The site on this target, a DUF192 domain-containing protein from Roseibium aggregatum, posed a mixed chemical problem. Aromatic and aliphatic side chains lay among charged groups and exposed backbone, so a binder had to cover greasy surface while satisfying polar atoms. All structures and binding outcomes here were computed in silico, and none was measured.

Target sequence: MAAGGEIPLPTEDLTIATEKGPQQFTVEVAATDEQKAKGLMFRERMALNQGMLFLFQAAGERYFWMKNTPLSLDIIFIDDRGSIISIAEGTTPYSETVIPSQGAAKYVLELLAGTSRRLGIKPGDQVQSSSIK

Starting nanobody: QVQLVESGGGLVQAGGSLRLSCGASGTNFAKLDLGWYRQASGKQRELVASIDIYGGTEYADSVKGRFTISRDNAKNTVYLQMNSLKPEDTAVYYCKAMLDLGHIAGIYWGQGTQVTVSS

This is the structural model for those sequences.
């Protein structure tokens, strides 16, 4: 088993257009299968303006869970046009209950739990970043 | 890319038996949690039986004592033995596989096989 340090993911700016105006985040980008498989597992801290954006090659039903995940998260499923499909708010840390996207998602955004409610992020809101076409 | 193919459905008299099979390909079968679901006309799809990677099983109350789920990892196949069939068991039966991908789950469904139990 090879020992090694953590390799940082690339980051980018991301904006969600909400009723309360644009909401800005700095997100780590998980694009490879290995990066997506790790996600936020074992991550113990994340700033309120940070998150993780998951990129898939095509829109499809997505299934996430909180396995090995200490942070409570809002999991935001986003279609191929950048529109929010559904939000799983305040997910239970360490839960192995599967959370479906409830629609064809090409992107998934994970933020700290409570962020969606605090900032008025809702299904139908547009998400924009360099990775979301 | 996981693919699931069901077989073994058909028409059977009440009180009879059927054995459903679901062959899986495209991944290490031993790493799949597997299940059988059914959907009767006009109803929601419901869990019938599941079997995890350790061989642990769960059954819907309506089928306990009559149905048995099993897996044969050497043949990449999960089975549902259905005994003492009732007309209420009439449905399309679907094979489901779940693959643990870490932070993401892979969920895969077969196309389904019709089971019709005549009185």
């Amino acid at each position: 088993m090879a020992a090694g340090g953590e390799i940082p993911l690339p980051t980018e700016d991301l904006t969600i257009a909400t009723e309360k105006g644009p909401q800005q985040f700095t997100v780590e980008v998980a694009a490879t299968d290995e990066q997506k498989a790790k996600g936020l597992m074992f991550r113990e801290r994340m700033a309120l303006n940070q998150g993780m954006l998951f990129l898939f090659q095509a829109a499809g039903e997505r299934y996430f869970w909180m396995k090995n995940t200490p942070l409570s998260l809002d999991i935001i499923f986003i279609d191929d046009r950048g529109s929010i499909i559904s939000i799983a708010e305040g997910t239970t840390p360490y839960s192995e209950t599967v959370i479906p996207s409830q629609g064809a998602a090409k992107y998934v955004l994970e933020l700290l739990a409570g962020t969606s409610r605090r900032l008025g992020i809702k299904p139908g809101d547009q998400v924009q970043s360099s990775s979301i076409k | 890319q996981v693919q699931l193919v069901e077989s073994g459905g058909g028409l059977v008299q009440a009180g009879g038996s059927l054995r459903l099979s679901c062959g899986a390909s495209g991944t290490n079968f031993a790493k799949l949690d597997l299940g059988w679901y059914r959907q009767a006309s006009g109803k929601q799809r419901e869990l019938v039986a599941s079997i995890d990677i350790y061989g642990g099983t769960e059954y819907a109350d309506s089928v306990k004592g009559r149905f048995t789920i099993s897996r044969d990892n050497a043949k990449n196949t999960v089975y549902l033995q259905m005994n003492s069939l009732k007309p209420e068991d009439t449905a399309v039966y679907y094979c489901k596989a779940m693959l643990d991908l870490g932070h993401i789950a892979g969920i895969y469904w077969g196309q389904g096989t019709q089971v019709t139990v005549s009185s």

Numbering is sequential along each chain, with no antibody scheme applied. The nanobody met the target through CDR3, which held every position substituted below. Its M98 and D100 lay against target W65, and D100 formed a salt bridge with target K67. Binder G102, H103 and A105 hydrogen-bonded through their backbones, H103 reached target E110, and I104 and I107 rested on aromatic rings.

## Candidate 1: I104->V

My read of the prediction for I104->V was a probable loss in affinity. Isoleucine had touched target K36, F56 and F64, whereas valine, a carbon shorter, reached only F64. Binder H103 also lost contact with target T69. The position seemed to need reach.

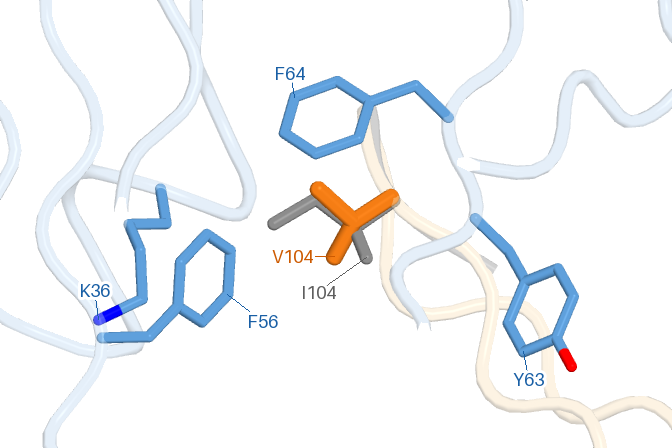
I104->V beside target K36, F56, Y63 and F64, with the old side chain gray, the new one orange and target residues blue. Each close-up shows one of several predicted models, with close polar atoms joined by dashes; a bond that most other predictions lack is treated as absent in the text.

## Candidate 2: A105->N

The predicted affinity of the A105->N variant came out behind the running best. Asparagine kept the backbone hydrogen bond to target Y63 and added contact with W65, but binder H103 slipped from target T69. A polar amide may have been poorly suited to these aromatic surroundings.

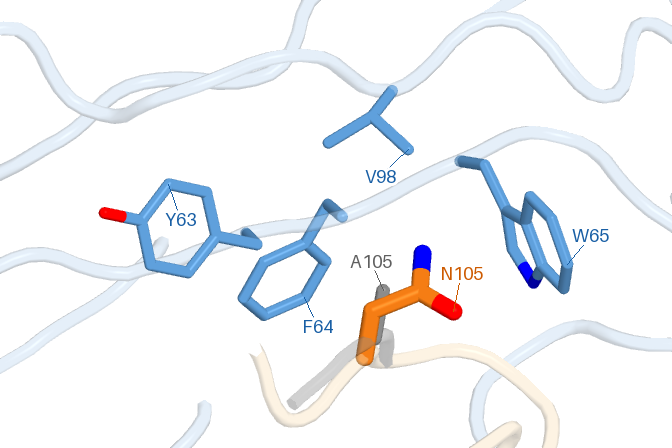
A105->N with target Y63, F64, W65 and V98.

## Candidate 3: M98->F

With M98->F, the binder was predicted to bind better, and this became the running best. Methionine had touched only target W65, while phenylalanine also reached V98. Binder H103 gained a hydrogen bond to target T69. The broad, nonpolar ring plausibly fitted the tryptophan surface more snugly.

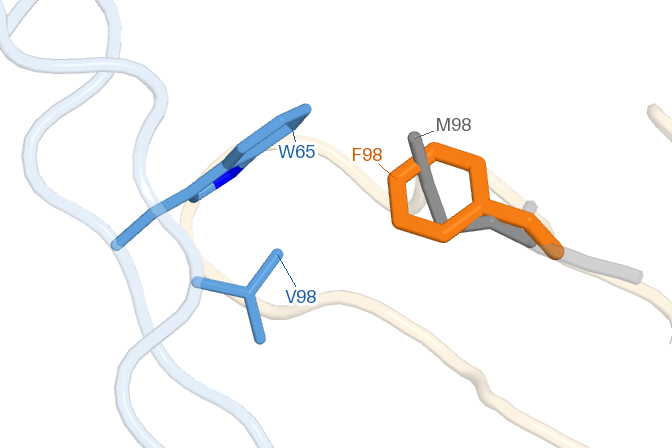
M98->F with target W65 and V98.

## Candidate 4: D100->S

Against the target, D100->S made for a worse binder in the model. Serine stayed against target W65 but gave up the salt bridge to K67. A short, neutral hydroxyl was probably a poor replacement for a carboxylate facing a lysine.

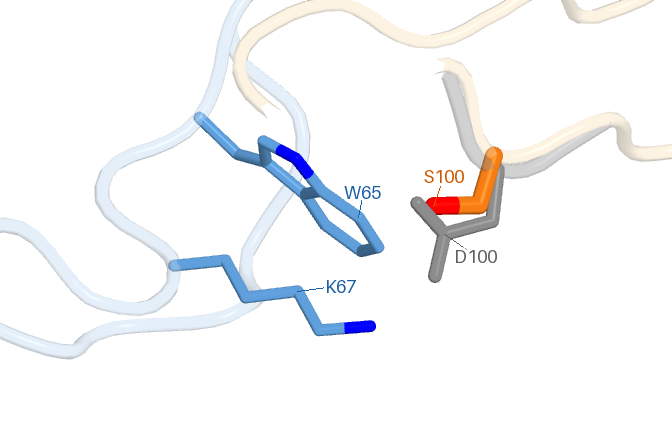
D100->S with target W65 and K67.

## Candidate 5: D100->Y

The modelled interaction of the D100->Y variant lost strength against the running best. Tyrosine lay along target W65 and K67, but the salt bridge disappeared, as did the hydrogen bond from binder H103 to target T69. Small and large neutral residues had both fallen short, suggesting that the charge mattered.

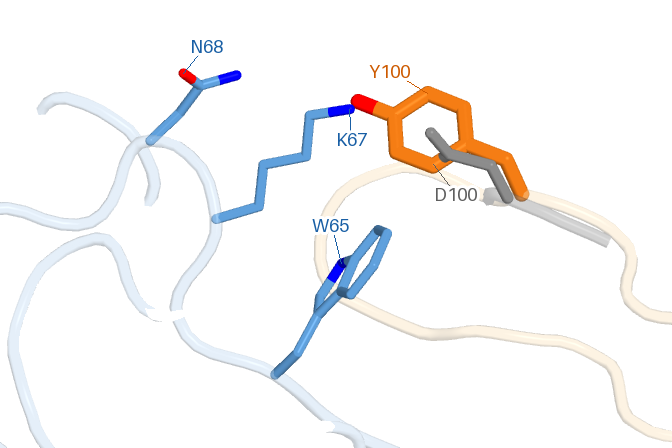
D100->Y with target W65, K67 and N68.

## Candidate 6: I104->M

The I104->M variant's affinity was estimated to be higher than that of the running best, and it was carried forward alongside F98. In the F98 design, isoleucine had touched only target F64. Methionine spanned K36, F56 and F64, probably because its longer, flexible chain could extend across the rings to the lysine.

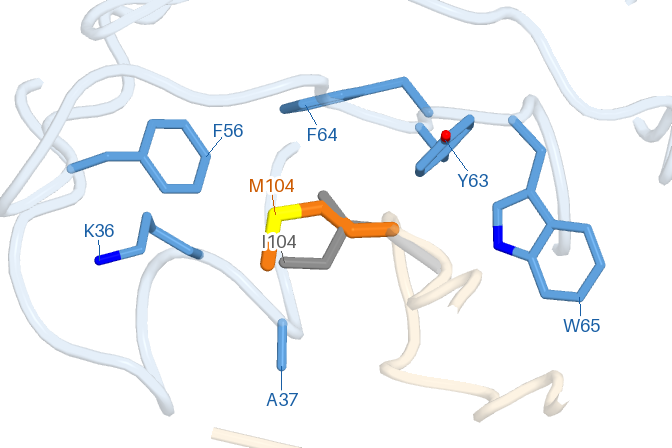
I104->M with target K36, A37, F56, Y63, F64 and W65.

## Candidate 7: A105->V

I read the prediction for A105->V as a probable gain in affinity, and valine joined F98 and M104 in the running best. The backbone bond to target Y63 remained, and the side chain now nestled against Y63, W65 and V98. Binder H103 gained a further hydrogen bond to the target W65 backbone. Valine apparently filled space that alanine had left open, without asparagine's polarity.

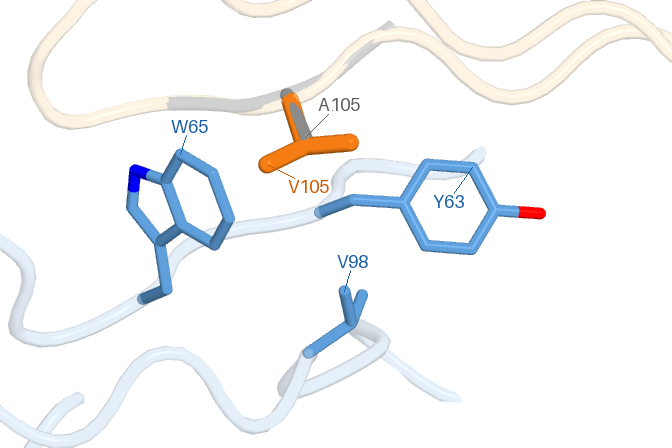
A105->V with target Y63, W65 and V98.

## Candidate 8: F98->L

Set against the running best, the computed affinity of F98->L came out about even, and F98 stayed. In this background, phenylalanine and leucine each touched only target W65. A bulky hydrocarbon side chain seemed sufficient, aromatic or not.

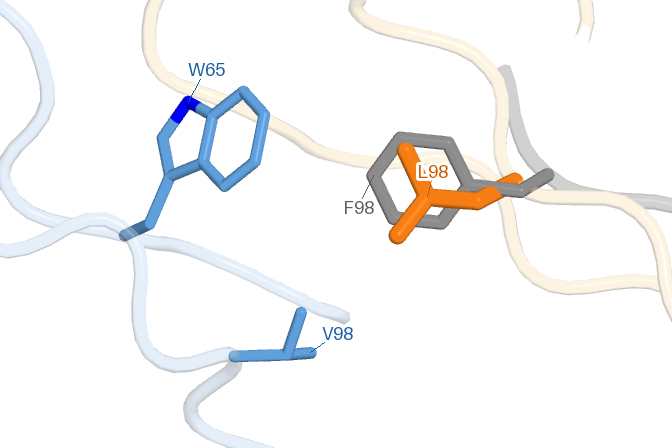
F98->L with target W65 and V98.

## Candidate 9: G102->A

As for G102->A, the binder ended up with weaker predicted binding. Alanine kept the backbone bond to target W65 and added contacts with A37 and M41. However, neighbouring binder H103 lost its extra bond to the W65 backbone and its packing against target T69. Even a methyl group may have nudged the histidine out of place.

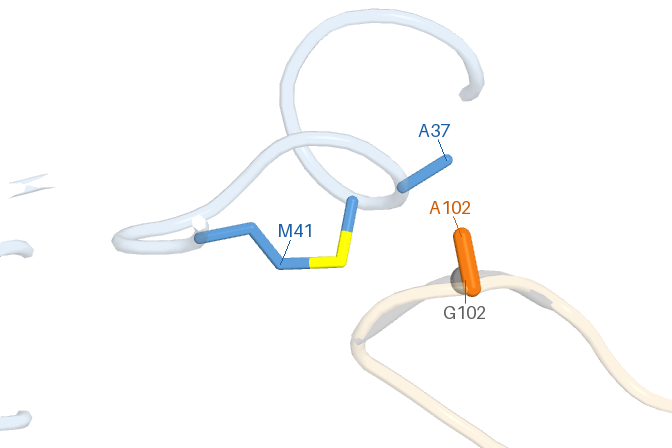
G102->A with target A37 and M41.

## Candidate 10: V105->G

V105->G made for a far worse binder in the prediction. The backbone bond to target Y63 survived, but side-chain contact with Y63, W65 and V98 vanished, along with binder H103's extra bond to the W65 backbone. Glycine presumably left a gap and may have loosened the loop.

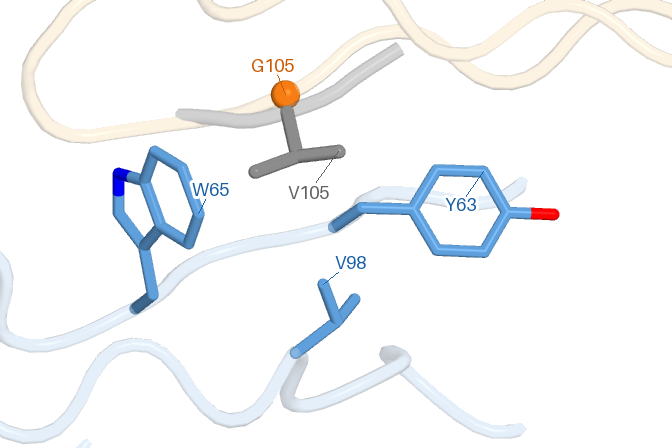
V105->G with target Y63, W65 and V98.

## Candidate 11: H103->Y

The modelled interaction of the H103->Y variant roughly kept the strength of the running best, which retained H103. Histidine had sat among target G39, M41, F54, F64, T69 and E110, hydrogen-bonding to A37, W65, T69 and E110. Tyrosine kept those neighbours and the bonds to A37 and E110, and added packing against A37, K38 and L40. It lost the bonds to W65 and T69, so wider contact seemed to offset lost hydrogen bonding.

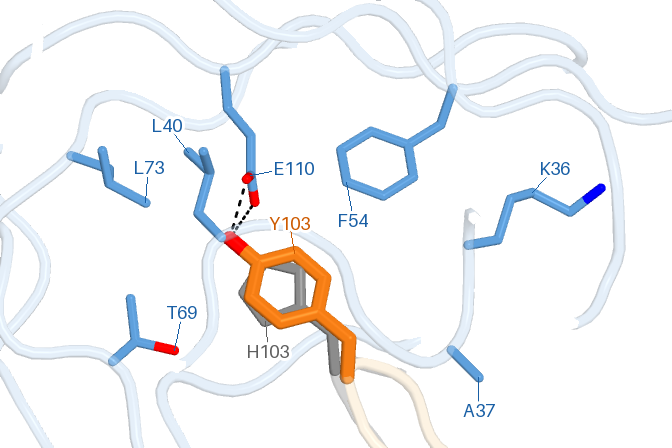
H103->Y with target K36, A37, L40, F54, T69, L73 and E110.

## Candidate 12: M104->P

The affinity of M104->P was estimated to be lower than that of the running best. Proline touched target K36 and F64 but missed F56, and binder H103 lost its packing against target T69. As with valine, short reach was a likely cause, and the ring may also have constrained the backbone.

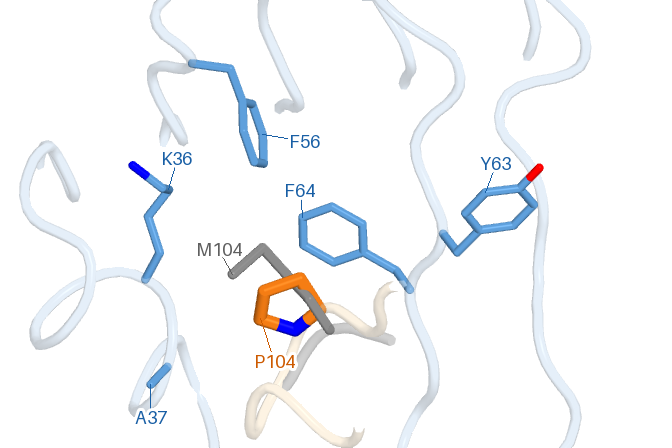
M104->P with target K36, A37, F56, Y63 and F64.

## Candidate 13: G102->L

My read on G102->L was a probable loss in predicted affinity. Like alanine, leucine touched target A37 and M41 and kept the backbone bond to W65, while binder H103 lost its extra bond to that residue's backbone. More nonpolar bulk apparently did not repay the disturbance.

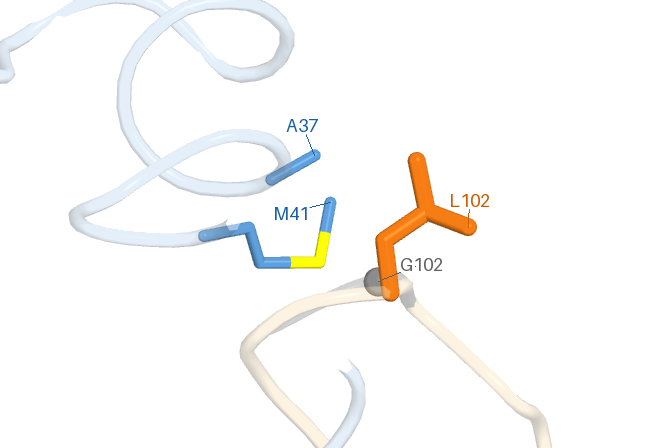
G102->L with target A37 and M41.

## Candidate 14: G102->H

The G102->H variant came out behind the running best in computed affinity. Its polar ring met target A37 and M41 and its backbone still bonded to W65, yet binder H103 lost the same bond again. This suggested that the trouble lay in having any side chain here.

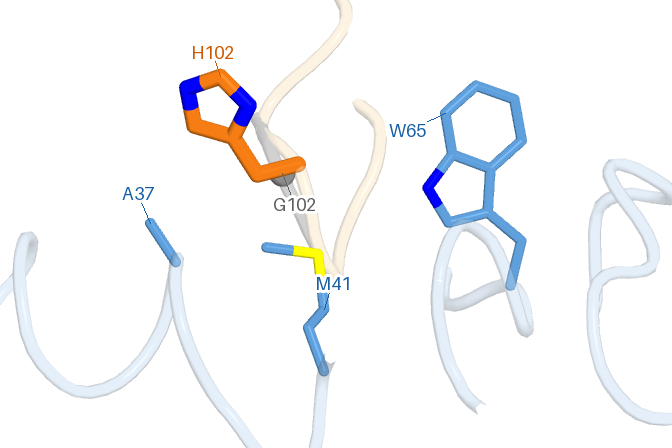
G102->H with target A37, M41 and W65.

## Candidate 15: G102->V

With G102->V, the binder was predicted to bind far worse. The model could not place it reliably, so no contacts could be compared. Valine branches next to the backbone, which may have been especially awkward where the loop relied on glycine's conformational freedom.

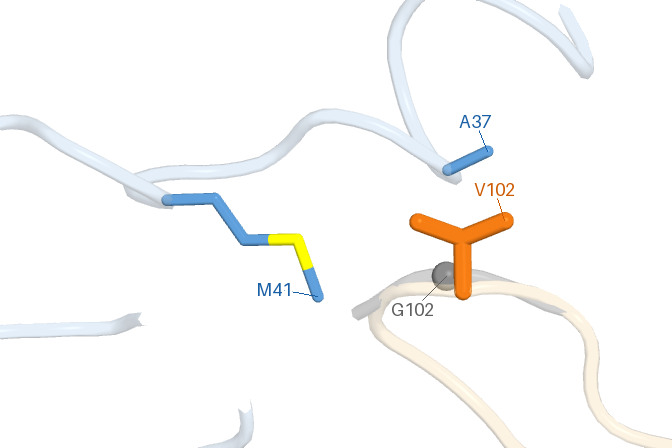
G102->V with target A37 and M41.

## Candidate 16: I107->P

Against the target, I107->P was expected to make a far worse binder. Isoleucine had rested on target Y63, but the variant gave no trustworthy binding arrangement. Proline lacks an amide hydrogen and restricts the backbone, so a distorted CDR3 was as plausible a cause as lost contact.

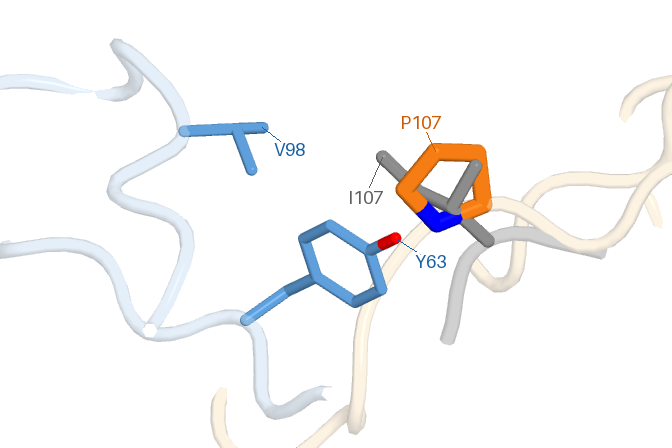
I107->P laid onto the earlier design's pose, with target Y63 and V98.

## Candidate 17: F98->Y

The computed interaction of the F98->Y variant lost strength against the running best. Phenylalanine had sat against target W65, whereas tyrosine only grazed W65 and V98. Binder V105 lost contact with target Y63 and V98, and binder H103 lost its extra bond to the W65 backbone. The added hydroxyl seemed to unsettle the surrounding nonpolar cluster.

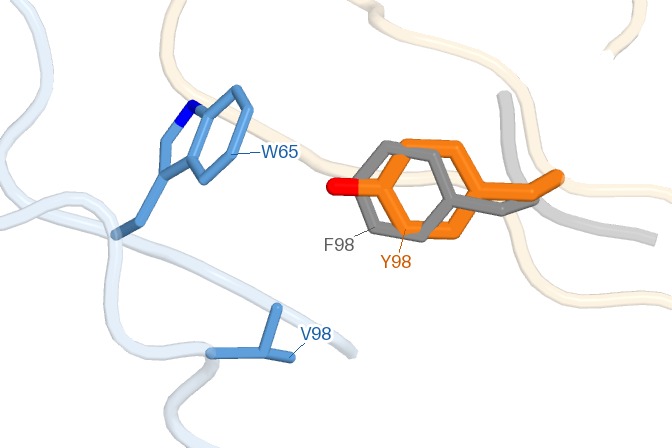
F98->Y with target W65 and V98.

## Candidate 18: V105->S

The V105->S variant's affinity was estimated to be far lower than that of the running best. No dependable complex emerged to compare with valine's fit against target Y63, W65 and V98. Serine is both smaller and polar, and probably combined the drawbacks of glycine and asparagine.

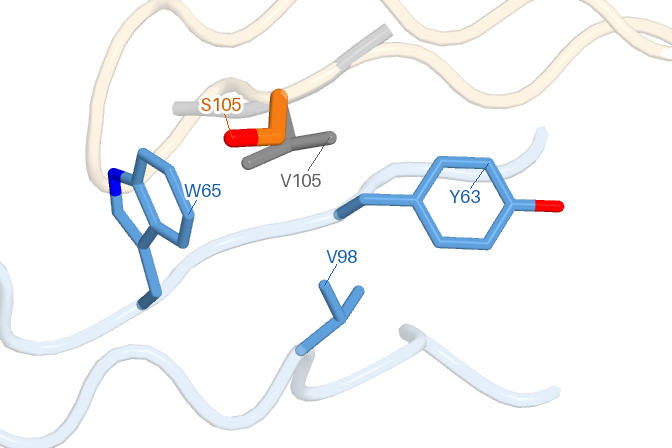
V105->S laid onto the earlier design's pose, with target Y63, W65 and V98.

## The resulting design

The overall best was candidate 7, carrying M98->F + I104->M + A105->V. It was predicted to bind far better than the start, with moderate confidence in the modelled interface.

Final sequence: QVQLVESGGGLVQAGGSLRLSCGASGTNFAKLDLGWYRQASGKQRELVASIDIYGGTEYADSVKGRFTISRDNAKNTVYLQMNSLKPEDTAVYYCKAFLDLGHMVGIYWGQGTQVTVSS

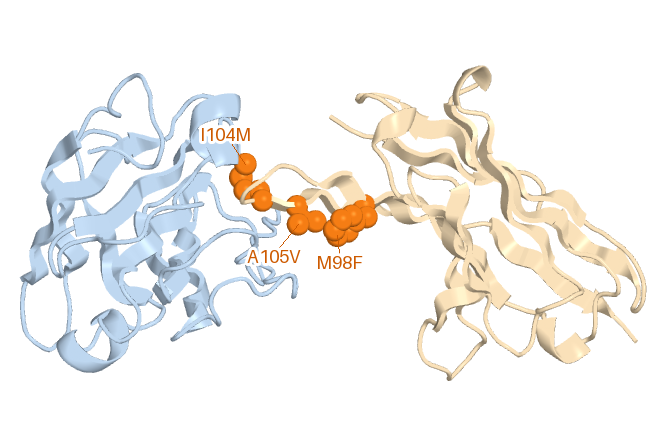
The whole final complex, with the target pale blue, the binder pale orange and side chains that differ from the start as orange spheres.

## What this target wants

The predictions favored a CDR3 that hydrogen-bonded through its backbone to target A37, Y63 and W65, with nonpolar side chains covering the nearby rings. Binder position 98 suited phenylalanine or leucine against W65, position 104 a long methionine across K36, F56 and F64, and position 105 valine among Y63, W65 and V98. Binder D100 was best kept charged opposite K67, and I107 kept against Y63. Position 103 accepted histidine or tyrosine, each a polar ring able to bond to E110, while position 102 favored glycine over everything tried.

The predictions disfavored side chains at 102, neutral replacements at 100, tyrosine at 98, short residues at 104, glycine or polar residues at 105, and proline at 104 or 107. Added contact often failed to help when it came with a disturbance of binder H103.